How does a binder grip a patch of helices and loops where greasy side chains lie among polar and charged ones? It has to cover the nonpolar surface while supplying hydrogen-bond partners for the groups it shields from water. The target posing this problem is a putative transcriptional regulator from Paenibacillus, possibly just one domain of it, and the binder is a nanobody.

Target sequence: MELTVRIRLKDILQERNMSQHQLAKLTDLRPSTISDLCKPTISRVYLSTIAVICGALNISVNDLIVMEPPIPS

Starting nanobody: QVQLQESGGGLVQAGGSLRLSCAASRSIDSFYTLNWYRQPPGMQRELVATIIYNGNTAYADSVKGRFTISRDRARNTVYLQMNSLKPEDTGVYYCNAGSLGYTASDQEDYWGQGTQVTVSS

Structure prediction before any mutation:
């Protein structure tokens, strides 16, 4: 059994009808930083990036980053 | 406890302008993000504009170029200047202020009671 960590940024942007470009402008992050965080293959993120995104969207770290245990089959 | 009070709504003809104000009972510098949302009739509340602590802004695509969010620290007030109004802009407009707080349980998310904006054709 292997636990996985997922970043929900793509889902949150869709829920808010906010584009990646708008978030990049709001946070002063590079557009590539935002787009990489929205990919399912993302494996690294700076803590400072997490803080800026969570602050700008007024969400907790737990809203952005979730643990997902494997689904038994 | 923080109170947010919106004002400036009303009835306006299409193409007209309105300026919404949101007076805060606590320093607006104490919030990381200040927002305007709107709820069109029969629809879900949607984000319209954001300004964060350093002055960066973002806008919904539907209002970009027509609406401007700003703040006046001396008056402790957030503004939404709405130009070139369309009937689609009709709805209840809400002021929102948020921050993550100093402790995990102290995340702040305050809402005003809303002000009605009606744009007639």
């Amino acid at each position: 059994m292997e636990l996985t960590v997922r970043i929900r940024l793509k889902d949150i942007l869709q829920e808010r009808n906010m584009s990646q470009h708008q978030l990049a402008k709001l946070t002063d992050l590079r557009p590539s930083t935002i787009s990489d965080l929205c990919k399912p293959t993302i494996s690294r993120v700076y803590l400072s990036t997490i803080a800026v995104i969570c602050g700008a969207l007024n969400i907790s770290v737990n809203d952005l980053i979730v643990m997902e245990p494997p689904i038994p089959s | 406890q923080v109170q947010l009070q919106e004002s400036g709504g009303g009835l306006v003809q299409a193409g007209g302008s309105l300026r919404l104000s949101c007076a805060a009972s606590r320093s607006i510098d104490s919030f990381y993000t200040l927002n305007w949302y709107r709820q069109p009739p029969g629809m879900q509340r949607e984000l319209v504009a954001t300004i964060i602590y350093n002055g960066n802004t973002a806008y919904a695509d539907s209002v970009k170029g027509r609406f401007t969010i700003s703040r006046d620290r001396a008056r402790n007030t957030v503004y939404l200047q709405m130009n070139s109004l369309k009937p689609e802009d009709t709805g209840v407009y809400y002021c929102n202020a948020g921050s993550l707080g100093y402790t995990a349980s102290d995340q702040e998310d305050y809402w005003g009671q809303g002000t009605q904006v009606t744009v007639s054709s």

Nothing here is measured in a laboratory; all structures and effects on binding are a model's predictions. Residues are numbered sequentially along each chain, without an antibody numbering scheme. Every swap is in the nanobody, whose binding loops are CDR1, CDR2 and CDR3. Each mutant is built on and compared with the current lead, the best design so far. At first that is the starting nanobody, which has no reliable predicted position on the target.

## Mutant 1

Q: What comes of changing asparagine 54 to arginine and serine 99 to threonine?

A: The pair comes out behind in the prediction and is dropped. It puts a long, positive side chain in CDR2 and an extra methyl group in CDR3. Neither design docks convincingly, so contacts cannot explain the difference.

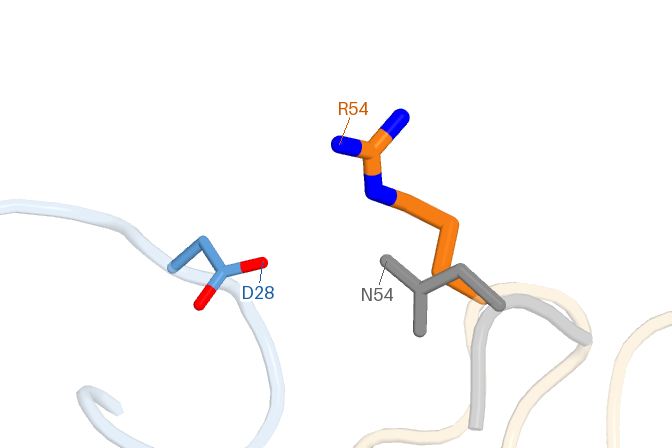
Asparagine 54 to arginine near target Asp28, with the old side chain gray, the new one orange and target residues blue. Each close-up shows one of several predicted models, with close polar atoms joined by dashes; the description keeps to bonds found in a majority of the models.

## Mutant 2

Q: How about glycine 98 to leucine, serine 99 to glycine, leucine 100 to glutamine and aspartate 109 to glutamate?

A: This mutant ranks lower than the start. The swaps shift the flexible glycine of CDR3 along by one place, make position 100 polar and lengthen an acid. The nanobody's placement stays uncertain, as does the cause.

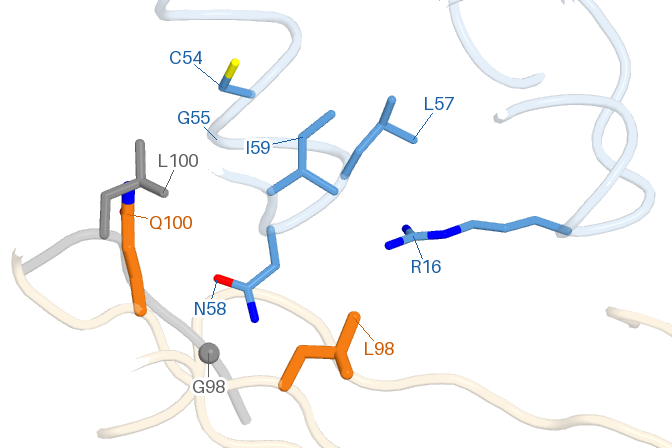
Leucine 100 to glutamine and glycine 98 to leucine, with target Arg16, Cys54, Gly55, Leu57, Asn58 and Ile59.

## Mutant 3

Q: What follows from tyrosine 32 to threonine, glycine 98 to isoleucine, serine 99 to aspartate and leucine 100 to phenylalanine?

A: The set is computed to be unfavorable, leaving the start as the current lead. CDR1 loses a ring while CDR3 gains bulk and a negative charge, but there is no dependable interface in which to judge them.

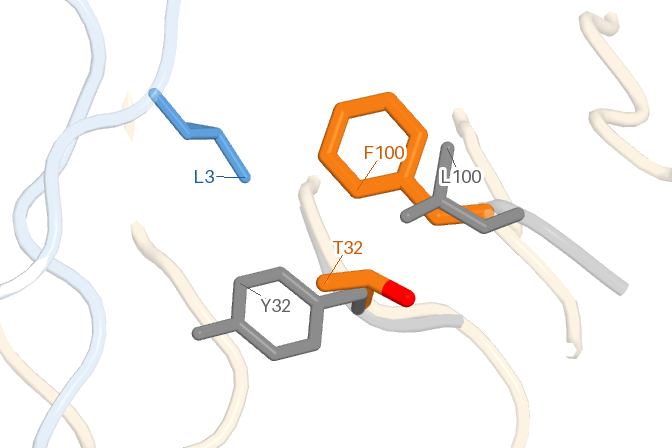
Leucine 100 to phenylalanine and tyrosine 32 to threonine, with target Leu3 and the old binder laid onto the new pose.

## Mutant 4

Q: What do threonine 57 to serine and leucine 100 to phenylalanine do together?

A: They come out ahead in the prediction, and this mutant becomes the current lead. The nanobody now has a well-defined position. Its Phe100 in CDR3 rests against target Cys54, Gly55, Asn58 and Ile59, while its Ser57 in CDR2 grazes target Lys25 and Leu26.

Glycine leaves a helix surface open, so a flat ring may fit well over target Gly55. Still, neither swap is tested alone, and Phe100 also appears in the losing third mutant.

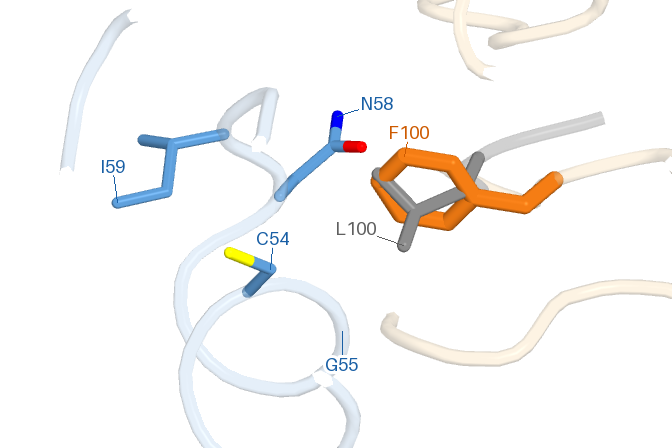
Leucine 100 to phenylalanine, with target Cys54, Gly55, Asn58 and Ile59.

## Mutant 5

Q: What happens with tyrosine 32 to leucine, tyrosine 59 to proline, serine 99 to aspartate and phenylalanine 100 to tryptophan?

A: The mutant ranks lower and is set aside. In the current lead, binder Tyr32 covers target Gly55 and Ala56, sharing the glycine with binder Phe100. The backbone of binder Tyr59 hydrogen-bonds to target Gln22, and binder Ser99 brushes target Asn58. The mutant cannot be placed reliably, perhaps because both rings over that glycine change at once.

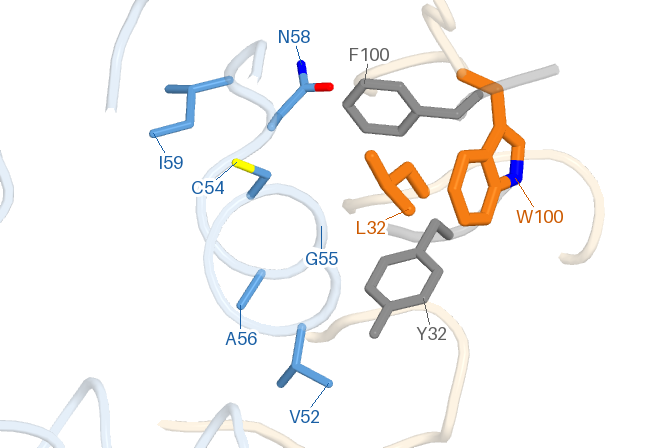
Tyrosine 32 to leucine and phenylalanine 100 to tryptophan, with target Val52, Cys54, Gly55, Ala56, Asn58 and Ile59.

## Mutant 6

Q: And tyrosine 32 to valine, asparagine 56 to aspartate, phenylalanine 100 to isoleucine and aspartate 109 to glycine?

A: These come out far behind in the prediction, with no clear docking position. In the current lead, binder Asn56 lies against target Leu26 and hydrogen-bonds to target Asp28 and the backbone of target Lys25 and Leu26. Aspartate lacks the amide's donor group and would plausibly repel Asp28. The mutant also gives up the rings over target Gly55 and the bond from binder Asp109 to target Asn58, so blame may be shared.

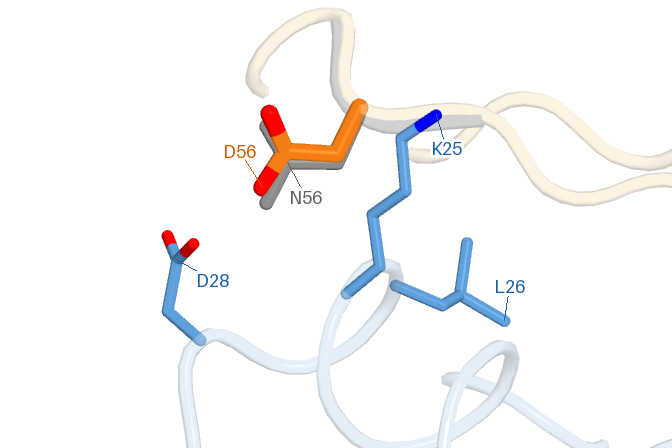
Asparagine 56 to aspartate, with target Lys25, Leu26 and Asp28 and the mutant laid onto the earlier pose.

## Mutant 7

Q: What does glutamate 108 to histidine do by itself?

A: It is computed to be unfavorable and is not kept. Binder Glu108 in CDR3 only skims target Asn58, yet trading its negative charge for a mostly neutral ring leaves the docking uncertain. So light a contact does not explain the result.

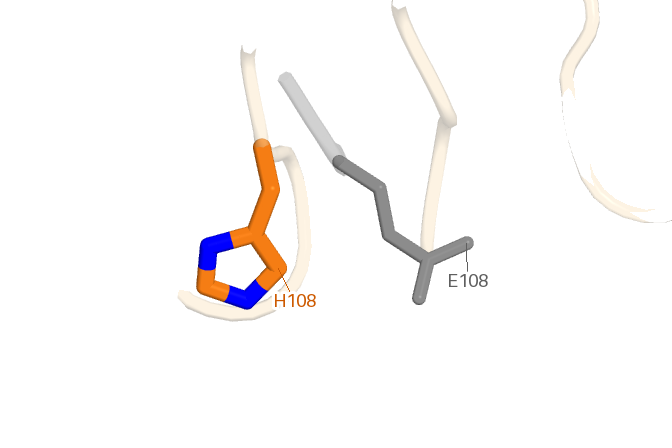
Glutamate 108 to histidine, with no target residue close enough to draw.

## Mutant 8

Q: How do tyrosine 59 to proline and phenylalanine 100 to proline fare?

A: Together they rank higher, and both enter the current lead. Locally, contact shrinks: binder Pro59 only brushes target Gln22, where tyrosine makes a backbone hydrogen bond, and binder Pro100 retains just target Gly55 from the phenylalanine's patch.

Elsewhere, binder Thr33 moves from target Asn58 to Ala56, binder Ala58 settles against target Lys25, and binder Asp61 gains a hydrogen bond to target Ser19. Proline restricts the backbone, so one or both swaps may favor a better overall seating.

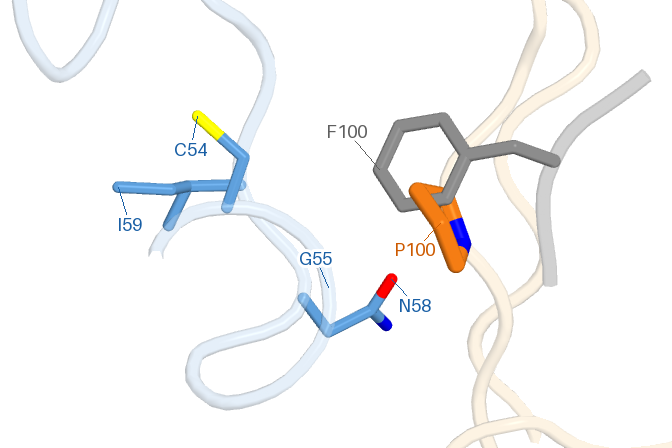
Phenylalanine 100 to proline, with target Cys54, Gly55, Asn58 and Ile59.

## Mutant 9

Q: What about tyrosine 32 to arginine, asparagine 56 to aspartate, serine 57 to histidine and glycine 98 to threonine?

A: The prediction puts this mutant far behind, without a trustworthy placement. An acid again replaces the binder amide that bonds to target Asp28, and a charged chain replaces the ring on target Gly55 and Ala56. Binder Ser57, beside target Lys25 and Leu26, and binder Gly98, beside target Asn58, both grow. Repulsion or crowding could be responsible.

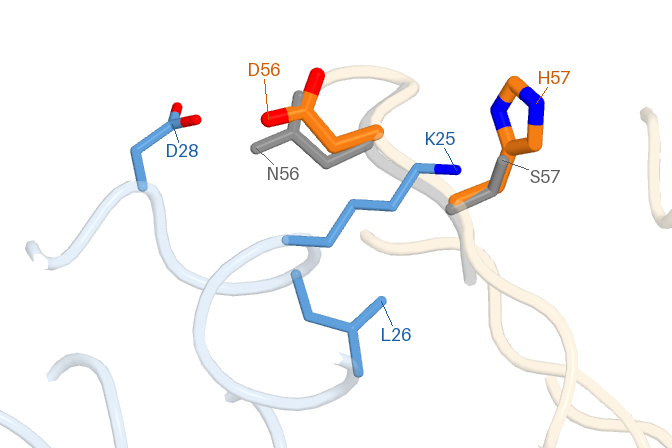
Asparagine 56 to aspartate and serine 57 to histidine, laid onto the earlier pose with target Lys25, Leu26 and Asp28.

## Mutant 10

Q: What is the effect of tyrosine 32 to asparagine alone?

A: It ranks lower, so tyrosine stays. Binder Asn32 makes a hydrogen bond to the backbone of target Gly55 in place of the ring's packing over Gly55 and Ala56. Binder Thr33 also loses its packing against target Ala56, as does binder Pro100 against target Gly55. In this setting, the new bond apparently does not repay the lost surface.

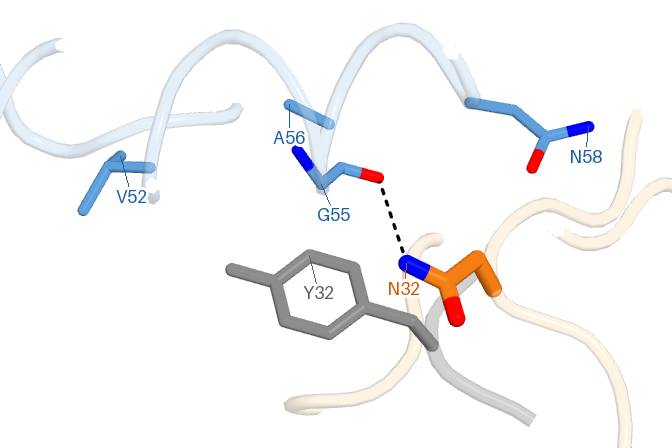
Tyrosine 32 to asparagine, with target Val52, Gly55, Ala56 and Asn58.

## Mutant 11

Q: What results from tyrosine 32 to isoleucine, threonine 33 to isoleucine, asparagine 56 to lysine and aspartate 109 to threonine?

A: The combination is computed to be strongly unfavorable, and no firm pose emerges. Lysine could in principle pair with target Asp28, but may be too long to copy the way binder Asn56 also reaches the backbone of target Leu26. The CDR1 residues over target Gly55 and Ala56 change too, as does a light contact with target Asn58, so the cause is unresolved.

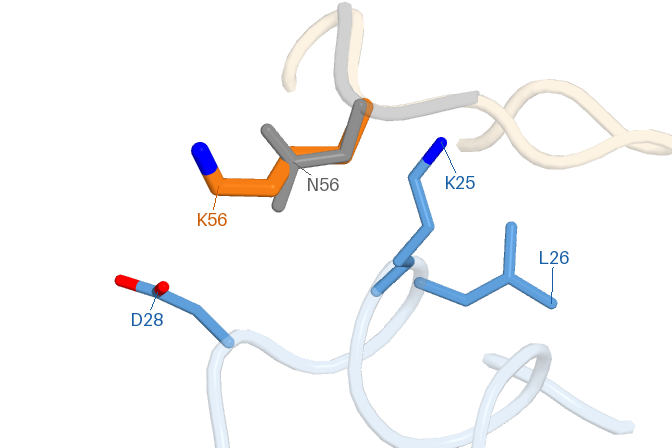
Asparagine 56 to lysine, with target Lys25, Leu26 and Asp28.

## Mutant 12

Q: How does the design respond to asparagine 56 to tyrosine, proline 59 to arginine, proline 100 to alanine and aspartate 109 to threonine?

A: It ranks far lower and loses its defined position. A bulky ring may not fit where binder Asn56 links target Leu26 and Asp28. Removing the prolines beside target Gln22 and Gly55 could also loosen the loops, while the replaced binder Asp109 has only a faint contact with target Asn58 to lose.

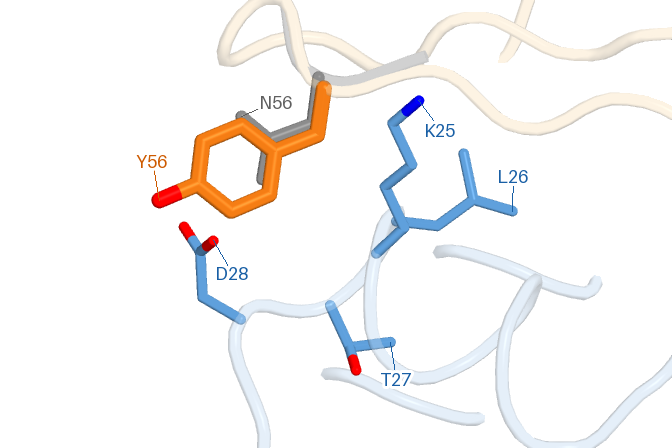
Asparagine 56 to tyrosine, laid onto the earlier pose with target Lys25, Leu26, Thr27 and Asp28.

## Mutant 13

Q: What of serine 57 to tyrosine, glycine 98 to lysine, serine 99 to aspartate and glutamate 108 to isoleucine?

A: This set comes out far behind in the prediction. Binder Ser57 sits at the edge of target Lys25 and Leu26, binder Gly98 and Ser99 skim target Asn58, and the backbone of binder Glu108 bonds to that same asparagine. Enlarging the small residues may crowd these spots, though the mutant's pose is too uncertain to tell.

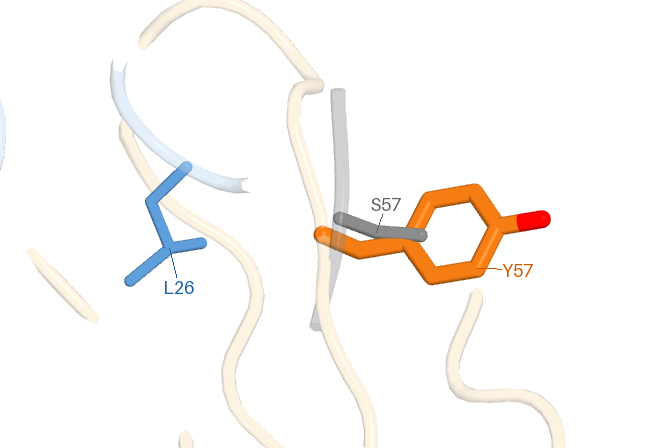
Serine 57 to tyrosine, with target Leu26.

## Mutant 14

Q: Where do threonine 33 to aspartate, glycine 98 to isoleucine, serine 99 to glutamate and glutamate 108 to leucine leave the design?

A: It ranks much lower, with no dependable docking, and the current lead stands. Binder Thr33 nestles against target Ala56, where burying a charge would probably be costly. The other swaps all alter CDR3 residues that meet target Asn58 and may contribute as well.

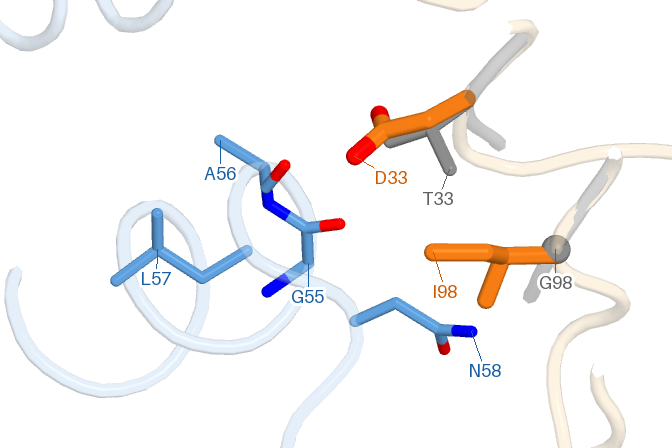
Threonine 33 to aspartate and glycine 98 to isoleucine, laid onto the earlier pose with target Gly55, Ala56, Leu57 and Asn58.

## Mutant 15

Q: What happens with tyrosine 32 to asparagine, threonine 33 to asparagine, serine 99 to valine and glutamate 108 to histidine?

A: The set is computed to be favorable and becomes the current lead. Where tyrosine covers target Gly55 and Ala56, binder Asn32 lies against target Gly55 and Asn58 and hydrogen-bonds to the latter. Binder Asn33 replaces packing on target Ala56 with a bond to its backbone. The backbone of binder Val99 now bonds to target Asn58, while binder position 108 slips from such a bond to a light touch.

Binder Leu47 and Tyr53 gain packing against target Met18 and Gly55, respectively. Binder Pro100 leaves target Gly55, and binder Gln107 loses its bond to the backbone of target Asn58. Asn32 and His108 each lose when introduced alone in earlier designs, which suggests that their value depends on the surrounding binder residues.

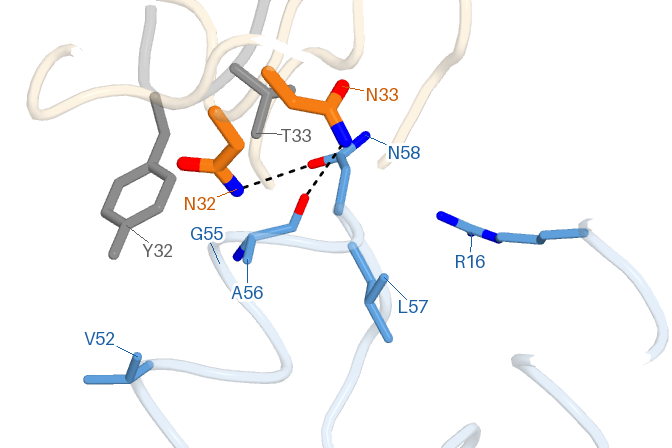
Tyrosine 32 to asparagine and threonine 33 to asparagine, with target Arg16, Val52, Gly55, Ala56, Leu57 and Asn58.

## Mutant 16

Q: What does proline 100 to valine do?

A: It comes out far behind in the prediction, so proline remains. Either residue merely grazes target Asn58, but with valine, binder Asn32 loses its packing on target Gly55 and binder Val99 its backbone bond to target Asn58. Proline's role here is probably to shape CDR3 so that other residues can make contact.

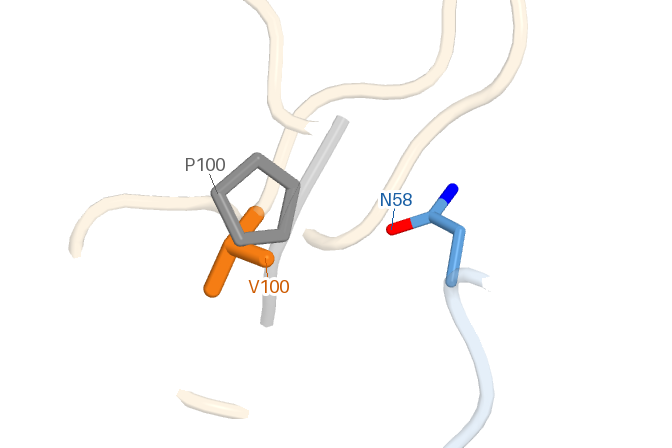
Proline 100 to valine, with target Asn58.

## Mutant 17

Q: How about asparagine 32 to isoleucine, serine 57 to threonine, proline 59 to tyrosine and glutamine 107 to arginine?

A: This mutant ranks far lower and cannot be positioned with confidence. Isoleucine's side chain cannot reproduce the hydrogen bond from binder Asn32 to target Asn58, which is one plausible cause. Also at stake are binder Pro59's backbone bond to target Gln22, present in the current lead, binder Gln107's bond to the backbone of target Ser60, and binder Ser57's light contact with target Lys25 and Leu26.

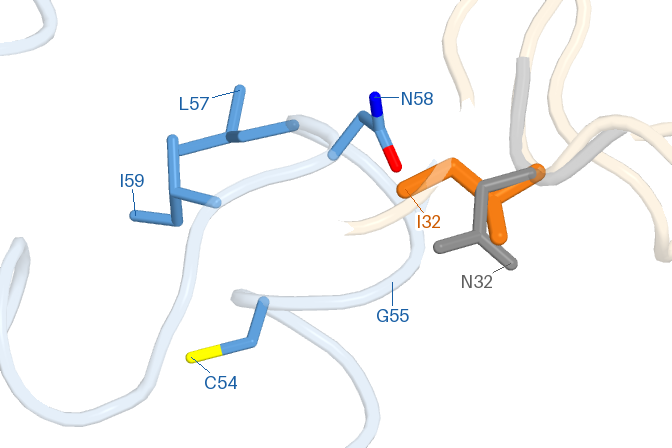
Asparagine 32 to isoleucine, laid onto the earlier pose with target Cys54, Gly55, Leu57, Asn58 and Ile59.

## Mutant 18

Q: What follows from asparagine 32 to tyrosine alone?

A: The reversal is computed to be strongly unfavorable and is discarded. Binder Tyr32 still meets target Gly55, but lacks the amide's packing and hydrogen bond with target Asn58. Binder Val99 loses its backbone bond to that residue, and binder Leu47 parts from target Met18.

The preference is opposite to that in the tenth mutant. The two backgrounds differ only at binder positions 33, 99 and 108, so one or more of these appears to decide what suits position 32.

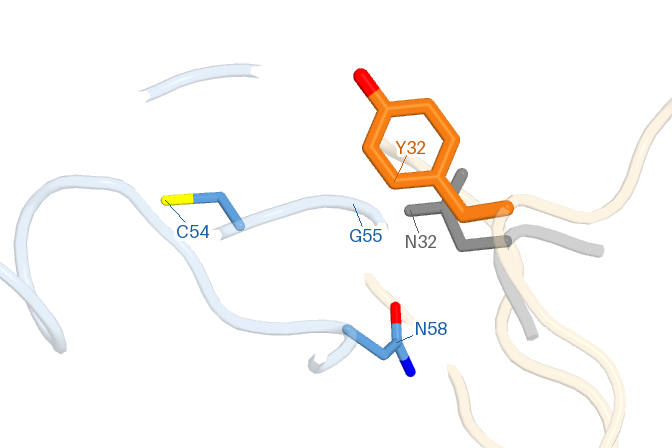
Asparagine 32 to tyrosine, with target Cys54, Gly55 and Asn58.

## Mutant 19

Q: What does glutamine 107 to phenylalanine do?

A: It comes out ahead in the prediction and is kept. Binder Gln107 in CDR3 hydrogen-bonds to the backbone of target Ser60, whereas Phe107 lies across target Asn58, Ile59 and Ser60. As the only swap, it earns the credit. Covering this loop with a ring is plausibly worth more than a hydrogen bond that water could also supply.

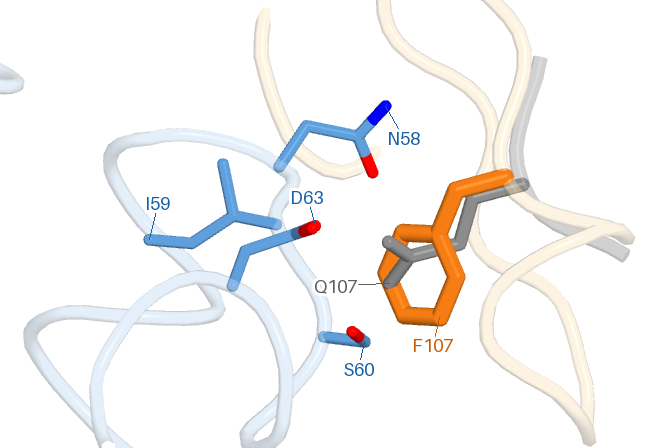
Glutamine 107 to phenylalanine, with target Asn58, Ile59, Ser60 and Asp63.

## What the target wants

The nineteenth mutant is the best design overall, ranking far higher than the start with a confidently predicted interface. It carries Asn32, Asn33, Ser57, Pro59, Val99, Pro100, Phe107 and His108 in place of the original residues.

Final nanobody: QVQLQESGGGLVQAGGSLRLSCAASRSIDSFNNLNWYRQPPGMQRELVATIIYNGNSAPADSVKGRFTISRDRARNTVYLQMNSLKPEDTGVYYCNAGVPGYTASDFHDYWGQGTQVTVSS

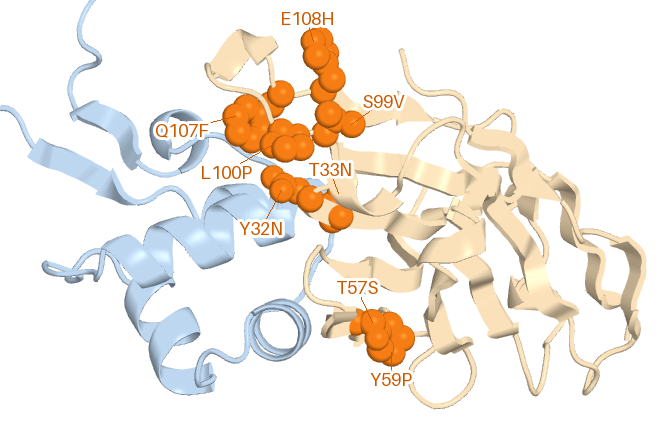
The whole final complex, with the target pale blue, the binder pale orange and side chains that differ from the start as orange spheres.

The predictions favor a binder that engages two patches. Around target Gly55, Ala56 and Asn58, they favor small amides together at binder positions 32 and 33, with target Asn58 hydrogen-bonded by binder Asn32, Asp109 and the backbones of Val99 and His108. Aromatic rings flank this network, binder Tyr53 on target Gly55 and binder Phe107 along target Asn58 to Ser60. Proline is favored at binder position 100, probably for loop shape.

Around target Leu26, they favor packing from binder Thr50, Ile52 and Ala58, plus a short neutral amide at binder position 56 that reaches both the target backbone and target Asp28. Binder Leu47 covers target Met18, while binder Pro59 (through its backbone), Asp61 and Lys64 bond to target Gln22, Ser19 and His21, respectively.

With this network in place, the predictions clearly disfavor tyrosine at binder position 32 and valine at 100. Every mutant that replaces binder Asn56 or Asp109, enlarges Gly98 or puts an acid at 99 also ranks lower, though always alongside other swaps, so those warnings are less certain. A side chain's predicted value can reverse when its neighbors change, so it is best judged in the design that will carry it.